# Design review of a nanobody against FliT

The starting design was a 119-residue nanobody (VHH), modelled against a helical face of the bacterial flagellar protein FliT.

Target sequence: MAEHTAEAVLNLLKSWREAICTQVKALQEGNIETLEGFMQQSSKIQLHLQEIFKTSPRVLRDRQIAGLLRELHQDQGSIIEYLKGQTDELAREIATLRRNRTSLGGYKKKKDPSPRFMSKRT

Starting nanobody: QVQLVESGGGLVQPGGSLRLSCAASGSSFRFLAMGWYRQAPGEQRESVASMLSSGGTEYADSVKGRFTISRDNAKNTVALQMNSLKPEDTAVYYCHAFDVENGRGLHYWGQGTQVTVSS

Co-folded model of the target and the binder:
Amino acid sequence: MAEHTAEAVLNLLKSWREAICTQVKALQEGNIETLEGFMQQSSKIQLHLQEIFKTSPRVLRDRQIAGLLRELHQDQGSIIEYLKGQTDELAREIATLRRNRTSLGGYKKKKDPSPRFMSKRT
Amino acid sequence: QVQLVESGGGLVQPGGSLRLSCAASGSSFRFLAMGWYRQAPGEQRESVASMLSSGGTEYADSVKGRFTISRDNAKNTVALQMNSLKPEDTAVYYCHAFDVENGRGLHYWGQGTQVTVSS
């Protein structure tokens, strides 16, 4: 009974680890669709783990489970922190564009037709 | 300041093996990801292998089954065991670390170590 529950939890934690791995790769590549999909998968795994922990809380005394759970929670948190920072940075850039556009409201200004080439950074 | 120090590059015959090592200094943090990139002359830098602090790994398809990444989180070190080396593996190999601080992604790079696979 307890051995089967611990094995089931370890399998879920390994699946969560794989999802986080793909999220980090997607984040570094700018692949937003992949990132969203695997964050949703992580959320489903977390909910399943919470249900198991409610009914079988003794499984959390297993050192391997507790250690891996802590590591994955921390790694997932880092991805969330990065995404919040990117959202805040984008919001600040939008605010700057709005101020600049308001300042130029009495003039008609032709925009750069190739903004991607102008914004490229290595 | 974080510095990544690489070792283990060199010249080896096809079919041979090399072990690359990288140690990070100047940081008390476990990096979210550590790994290896490579760049051959005239090519773009590409990911070879990476490993999360929680143990998850990713490999380029071209190295799966031949290369093995390992990591010691306590020492902030990462190693790449490269077996069954091919001339196509010839490149400068860079140690890479990634973390997040104050909502920003932080990338750290070593200076690179040359791996040459040639008869």
């Amino acid at each position: 009974m307890a051995e089967h529950t611990a094995e089931a939890v370890l399998n879920l934690l390994k699946s969560w680890r794989e999802a986080i791995c793909t999220q980090v790769k997607a984040l570094q590549e700018g692949n937003i669709e992949t990132l969203e999909g695997f964050m949703q998968q992580s959320s489903k795994i977390q909910l399943h783990l919470q249900e198991i922990f409610k009914t079988s809380p003794r499984v959390l005394r297993d050192r391997q489970i507790a250690g891996l759970l802590r590591e994955l929670h921390q790694d997932q948190g880092s991805i969330i922190e990065y995404l919040k920072g990117q959202t805040d940075e984008l919001a600040r850039e939008i605010a700057t564009l709005r101020r600049n556009r308001t300042s130029l409201g009495g003039y008609k200004k032709k925009k750069d037709p190739s903004p991607r080439f102008m914004s490229k950074r290595t | 300041q974080v510095q990544l120090v690489e070792s283990g590059g060199g010249l080896v015959q096809p079919g041979g093996s090399l072990r690359l090592s990288c140690a990070a200094s100047g940081s008390s943090f476990r990096f979210l990801a550590m790994g290896w990139y490579r760049q051959a002359p005239g090519e773009q830098r590409e990911s070879v292998a990476s490993m999360l602090s929680s143990g998850g790994t990713e490999y380029a398809d071209s190295v799966k089954g031949r290369f093995t990444i390992s990591r010691d989180n306590a020492k902030n070190t990462v190693a790449l065991q490269m077996n069954s080396l091919k001339p196509e593996d010839t490149a400068v190999y860079y140690c890479h670390a990634f973390d997040v601080e104050n909502g920003r992604g932080l990338h750290y790079w070593g200076q690179g170590t040359q791996v040459t696979v040639s008869s």

Residues are numbered sequentially along each chain, not by an antibody scheme. In CDR1, Arg30 formed a salt bridge with FliT's Glu71, and Leu32 lay against Val24, Asp75 and Ser78. In CDR2, Leu52 covered the target's Ile20, Cys21 and Val24, while Ser53 and Ser54 hydrogen-bonded to Asp75. CDR3 reached FliT's Ser78, Glu81 and Tyr82. All structures and outcomes here were computed, not measured.

## Step 1: Leu52Phe

Leu52Phe in the binder was predicted to be on par with the starting design, which remained the current lead. The ring kept FliT's Cys21 and Val24 but lost Ile20. Binder Glu58 gained a salt bridge to the target's Lys25 while Ser54 lost its hydrogen bonds to Asp75, so gains and losses may have cancelled.

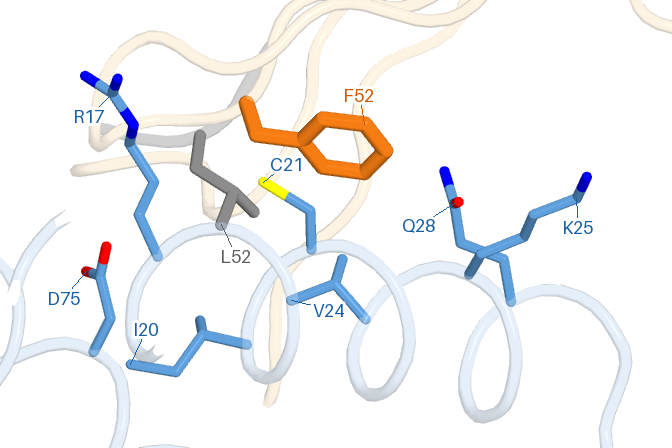
Leu52Phe, old side chain gray and new orange, with FliT residues including Ile20, Cys21 and Val24 in blue. Throughout, dashed lines are the polar contacts of just the one model drawn; only those that persist from model to model count as bonds in the text.

## Step 2: Gly103Ser

Gly103Ser in CDR3 preserved predicted binding and was not carried forward. Serine retained glycine's backbone hydrogen bond to FliT's Glu81 and added packing and hydrogen bonding with the same residue, apparently to little benefit.

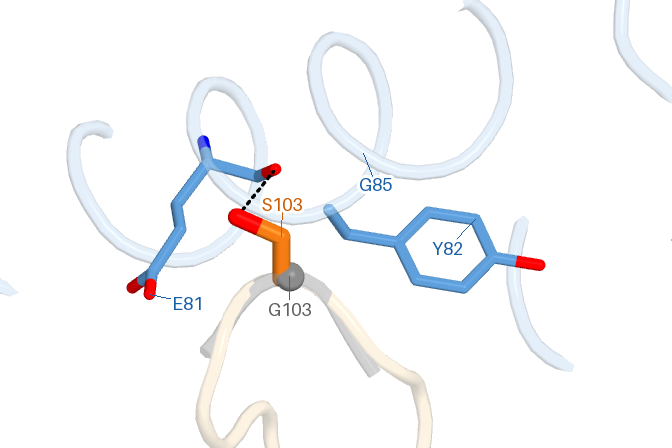
Gly103Ser with FliT's Glu81, Tyr82 and Gly85.

## Step 3: Arg30Lys and Gly56Asp

With Arg30Lys and Gly56Asp, the binder was predicted to underperform the current lead by a wide margin, and it could not be placed reliably. Arg30 had engaged FliT's Glu71 and Gln74, while Gly56 in CDR2 had only grazed Arg17 and Cys21. Lysine keeps arginine's charge but offers less hydrogen bonding, and aspartate restricts a backbone that glycine leaves flexible. Either could have been responsible.

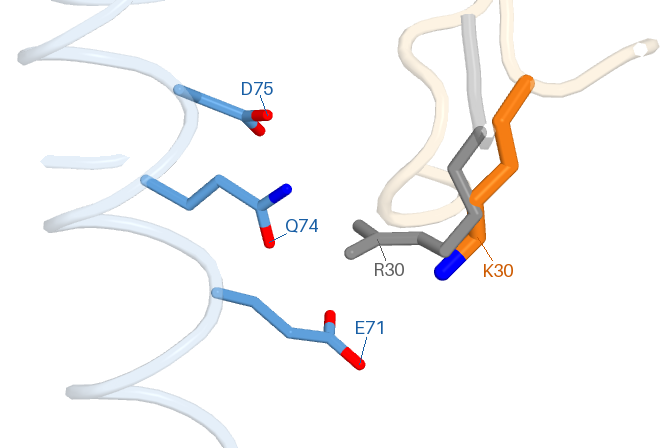
Arg30Lys with FliT's Glu71, Gln74 and Asp75.

## Step 4: Ser53Asp and Gly55Phe

Ser53Asp with Gly55Phe came out far behind the current lead in the prediction, with no dependable binding mode. Aspartate replaced a hydrogen-bond partner of FliT's Asp75 with a like charge, and phenylalanine added bulk where glycine had skimmed the target's Arg17. Repulsion and crowding were both plausible.

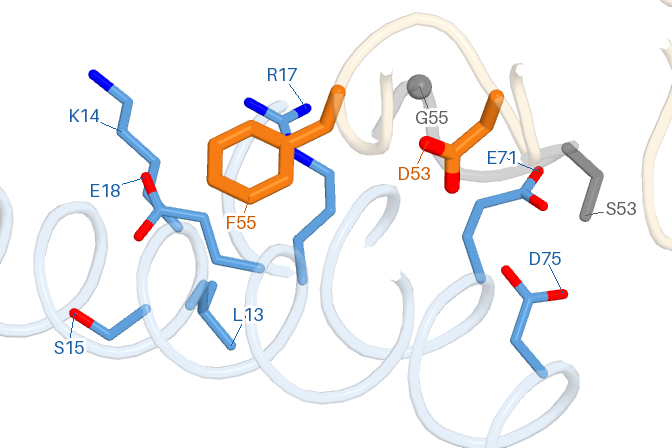
Ser53Asp and Gly55Phe overlaid on the earlier pose, near FliT's Arg17, Glu71 and Asp75.

## Step 5: Gly56Asn and Gly105Tyr

Versus the current lead, Gly56Asn with Gly105Tyr was expected to bind far worse. Both glycines had been peripheral, Gly56 near FliT's Arg17 and Cys21, and Gly105 in CDR3 near Tyr82. The variant's placement was uncertain, so contacts did not explain the loss.

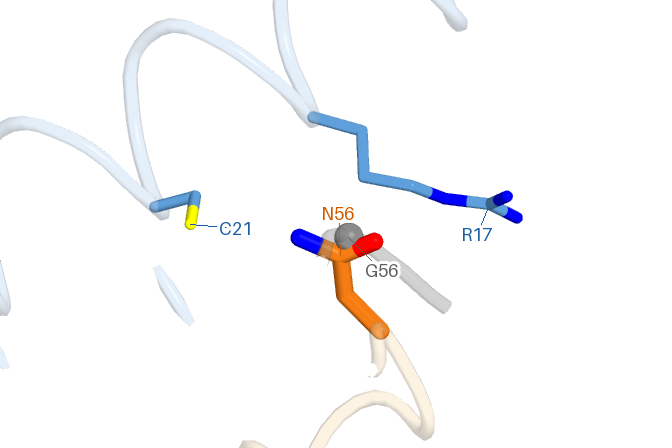
Gly56Asn with FliT's Arg17 and Cys21.

## Step 6: Ser54Asp and Gly56Asp

Ser54Asp and Gly56Asp gave a far poorer predicted binder than the current lead, without a settled orientation. Ser54 had packed against FliT's Glu71 and hydrogen-bonded to Arg17 and Asp75, whereas Gly56 had made little contact. Extra negative charge beside the target's acidic residues probably worked against the loop.

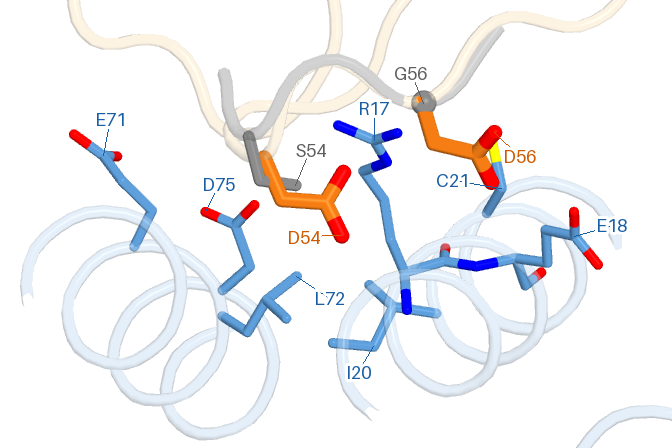
Ser54Asp and Gly56Asp overlaid on the earlier pose, near FliT's Arg17, Cys21, Glu71 and Asp75.

## Step 7: Ser54Asp

Ser54Asp alone greatly weakened predicted binding, and again no reliable complex emerged. This mutation was therefore enough to cause a large loss, probably by setting a carboxylate against FliT's Glu71 and Asp75 where a neutral hydroxyl had fitted. Whether Gly56Asp was also harmful remained open.

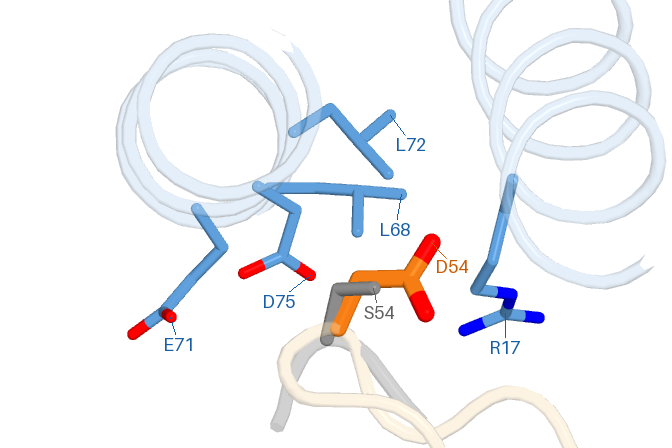
Ser54Asp overlaid on the earlier pose, near FliT's Glu71, Leu72 and Asp75.

## Step 8: Gly105Arg and His107Asn

With Gly105Arg and His107Asn in CDR3, the binder was predicted to outperform the current lead, and both were carried forward. Where glycine had hardly reached FliT, Arg105 lay against Tyr82 and hydrogen-bonded to the backbone of Leu27. His107 had brushed the target's Gln28, while Asn107 made no persistent contact.

Binder Phe98 gained packing against FliT's Val24 and Gln28, as Val100 and Asn102 let go of its Glu81. Arginine's reach and hydrogen-bond donors offered a plausible explanation, but neither mutation was tried alone.

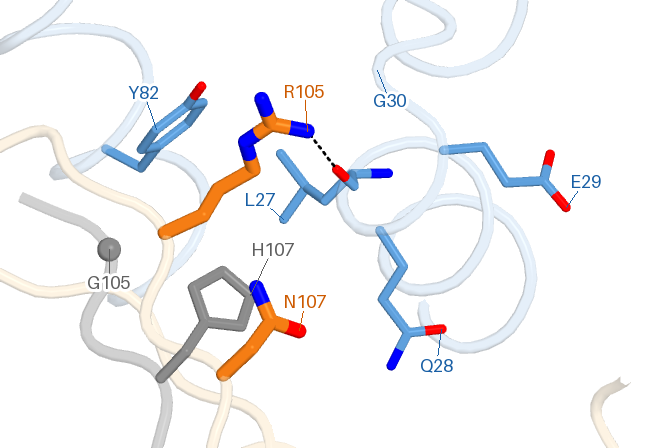
Gly105Arg and His107Asn with FliT's Leu27, Gln28 and Tyr82.

## Step 9: Arg30Tyr and Ser54Leu

Arg30Tyr with Ser54Leu was computed to fall far behind the current lead and gave no trustworthy pose. In the lead, Arg30 formed salt bridges with FliT's Glu71 and Asp75, and Ser54 hydrogen-bonded to Asp75. Removing both the positive charge and the small hydroxyl probably left this acidic patch poorly partnered.

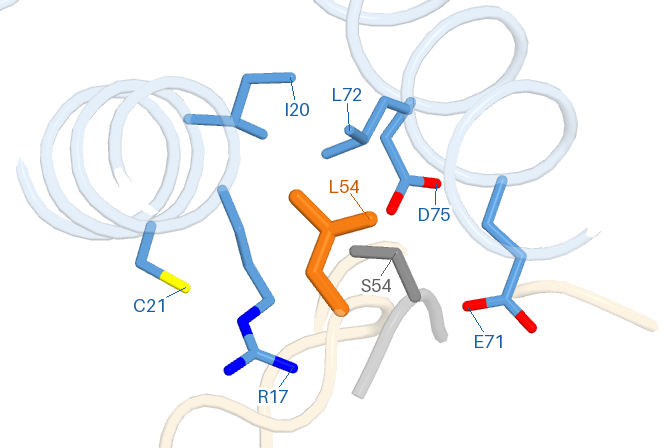
Ser54Leu with FliT's Glu71, Leu72 and Asp75.

## Step 10: Gly55Glu and Arg105Tyr

Against the current lead, Gly55Glu with Arg105Tyr was predicted to bind far worse, and its position on the target was unresolved. Glutamate added charge where glycine had grazed FliT's Arg17. Tyrosine may have failed to reproduce arginine's link between the target's Leu27 backbone and Tyr82, though the effects could not be separated.

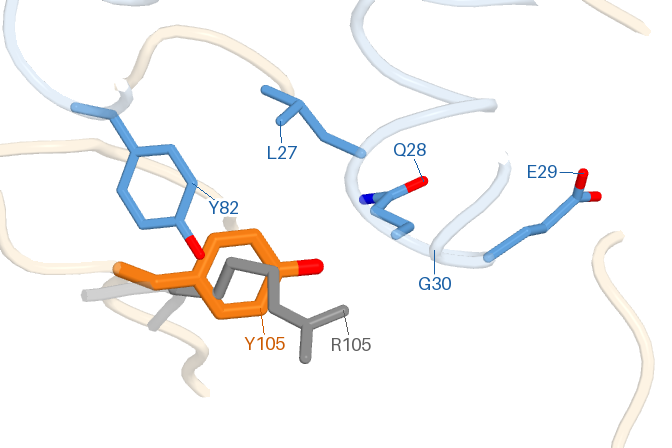
Arg105Tyr with FliT's Leu27, Gln28 and Tyr82.

## Step 11: Gly55Trp

Gly55Trp made a poorer predicted binder than the current lead. Unlike glycine, tryptophan packed against FliT's Arg17 and Leu68. Some contacts appeared elsewhere too, but binder Ser54 lost its side-chain hydrogen bond to the target's Asp75, Leu52 left Ile20, and Arg30 left Gln74. Accommodating the ring seemingly cost more than it returned.

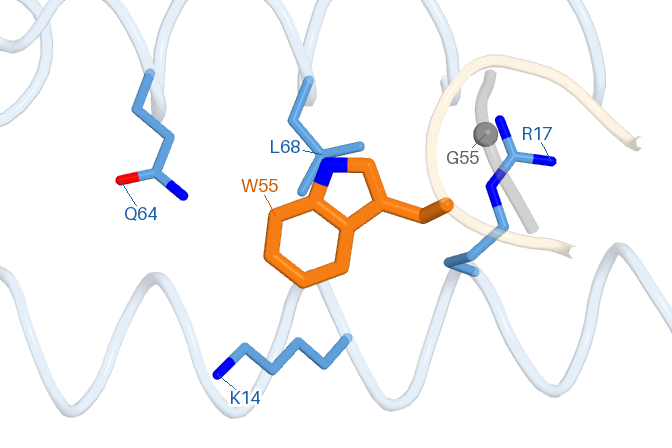
Gly55Trp with FliT's Lys14, Arg17, Gln64 and Leu68.

## Step 12: Glu58Asp and Val100Leu

Glu58Asp and Val100Leu together strengthened predicted binding, and the variant became the current lead. In CDR2, Glu58 had only brushed FliT's Cys21 and Lys25, whereas the shorter Asp58 formed a salt bridge with Lys25. In CDR3, Val100 had rested on the target's Ser78 and Tyr82, and the longer Leu100 reached Leu27, Ile79 and Tyr82. Better charge pairing, fuller hydrophobic packing or both could account for the gain.

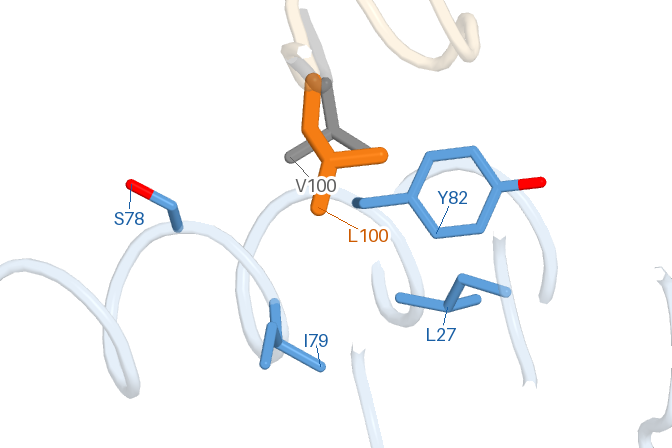
Val100Leu with FliT's Leu27, Ser78, Ile79 and Tyr82.

## Step 13: Ser53Gln and Gly103Val

Modelled with Ser53Gln and Gly103Val, the binder greatly underperformed the current lead. Gln53 still hydrogen-bonded to FliT's Asp75 and also pressed against it, but binder Arg30 lost its salt bridges to Glu71 and Asp75. Val103 exchanged glycine's backbone hydrogen bond, by then to the target's Gln86, for packing against Tyr82. The longer glutamine may have displaced Arg30, although valine could also have contributed.

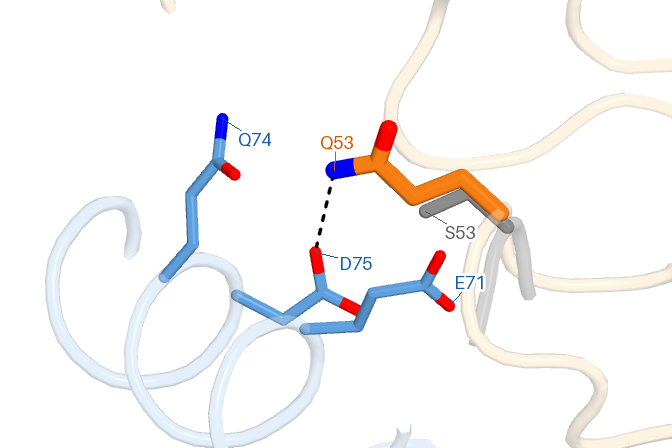
Ser53Gln with FliT's Glu71, Gln74 and Asp75.

## Step 14: Gly56Glu and Arg104Ile

Gly56Glu with Arg104Ile came out far behind the current lead in predicted binding. Where glycine had made scant contact, Glu56 formed a salt bridge with FliT's Arg17 but also sat close to its Glu18, a possible source of repulsion. Binder position 104 only grazed the target's Tyr82 before and after. Ser54 and Phe98 lost their packing against FliT's Glu71 and Leu27, respectively, suggesting a wider disturbance.

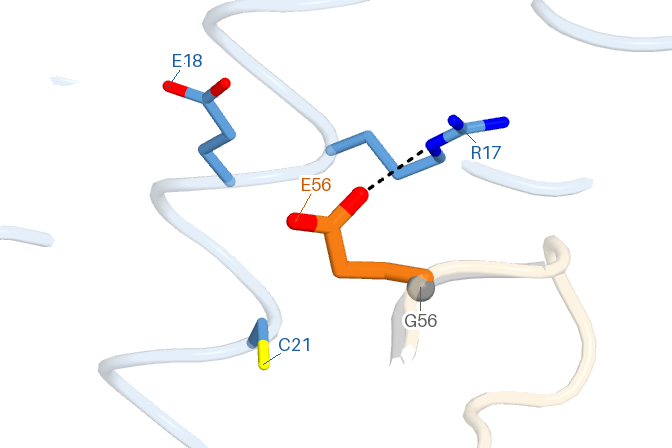
Gly56Glu with FliT's Arg17, Glu18 and Cys21, the previous binder overlaid on the new pose.

## Step 15: Leu52Thr

Versus the current lead, Leu52Thr was predicted to bind better, and it was kept. Threonine held FliT's Cys21 and Val24 and gave up Ile20. Binder Ser54 gained packing against the target's Leu72 while losing a backbone hydrogen bond to Arg17. Phenylalanine had also lost Ile20, without benefit in the starting design, so threonine's smaller size may have helped the loop settle.

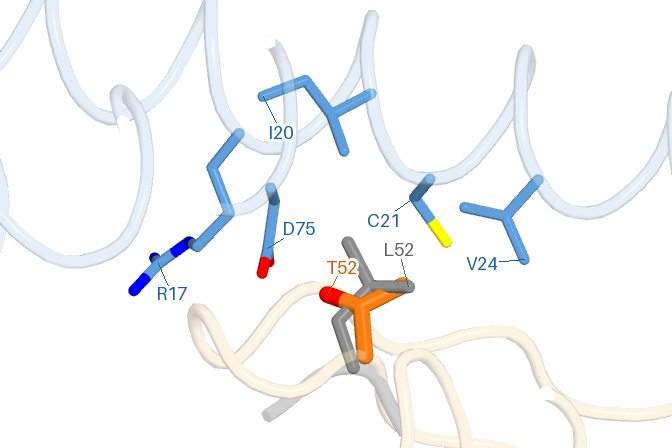
Leu52Thr with FliT's Ile20, Cys21 and Val24.

## The design with Leu52Thr, Glu58Asp, Val100Leu, Gly105Arg and His107Asn

The best design carried these five mutations. It was predicted to bind far better than the start, with a confidently modelled interface.

Final nanobody: QVQLVESGGGLVQPGGSLRLSCAASGSSFRFLAMGWYRQAPGEQRESVASMTSSGGTDYADSVKGRFTISRDNAKNTVALQMNSLKPEDTAVYYCHAFDLENGRRLNYWGQGTQVTVSS

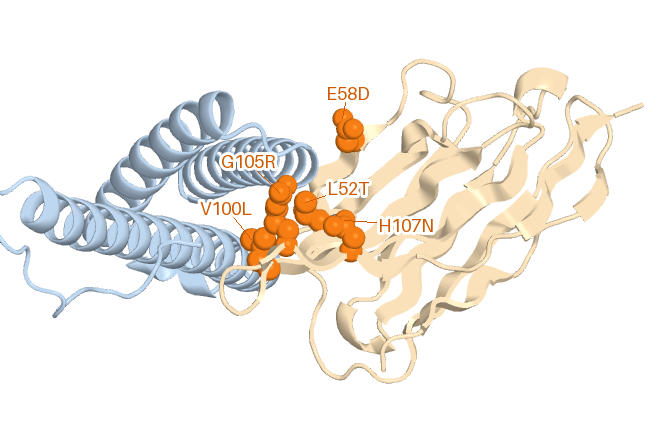
The whole final complex, FliT in pale blue and the nanobody in pale orange, with mutated side chains as orange spheres.

## What FliT wants from a binder

The predictions favored a positive charge and small hydroxyl groups facing FliT's acidic Glu71 and Asp75, supplied by binder Arg30, Ser53 and Ser54. Around the target's Val24, they favored packing from Leu32, Phe98 and a compact Thr52. The preferred designs also offered a short acid at binder position 58 for FliT's Lys25, leucine at 100 for Ile79 and Tyr82, and arginine at 105 for Tyr82 and the Leu27 backbone. Each of those last three arrived with another mutation, so their individual value remained uncertain.

The predictions most directly disfavored aspartate at binder position 54 and tryptophan at 55. Every variant replacing Arg30, Ser53 or Gly56 also fared far worse, though always with a second mutation present. Overall, they favored keeping the binder's Ser53 to Gly56 turn small and uncharged, and avoiding added bulk that cost polar contacts with FliT's Asp75.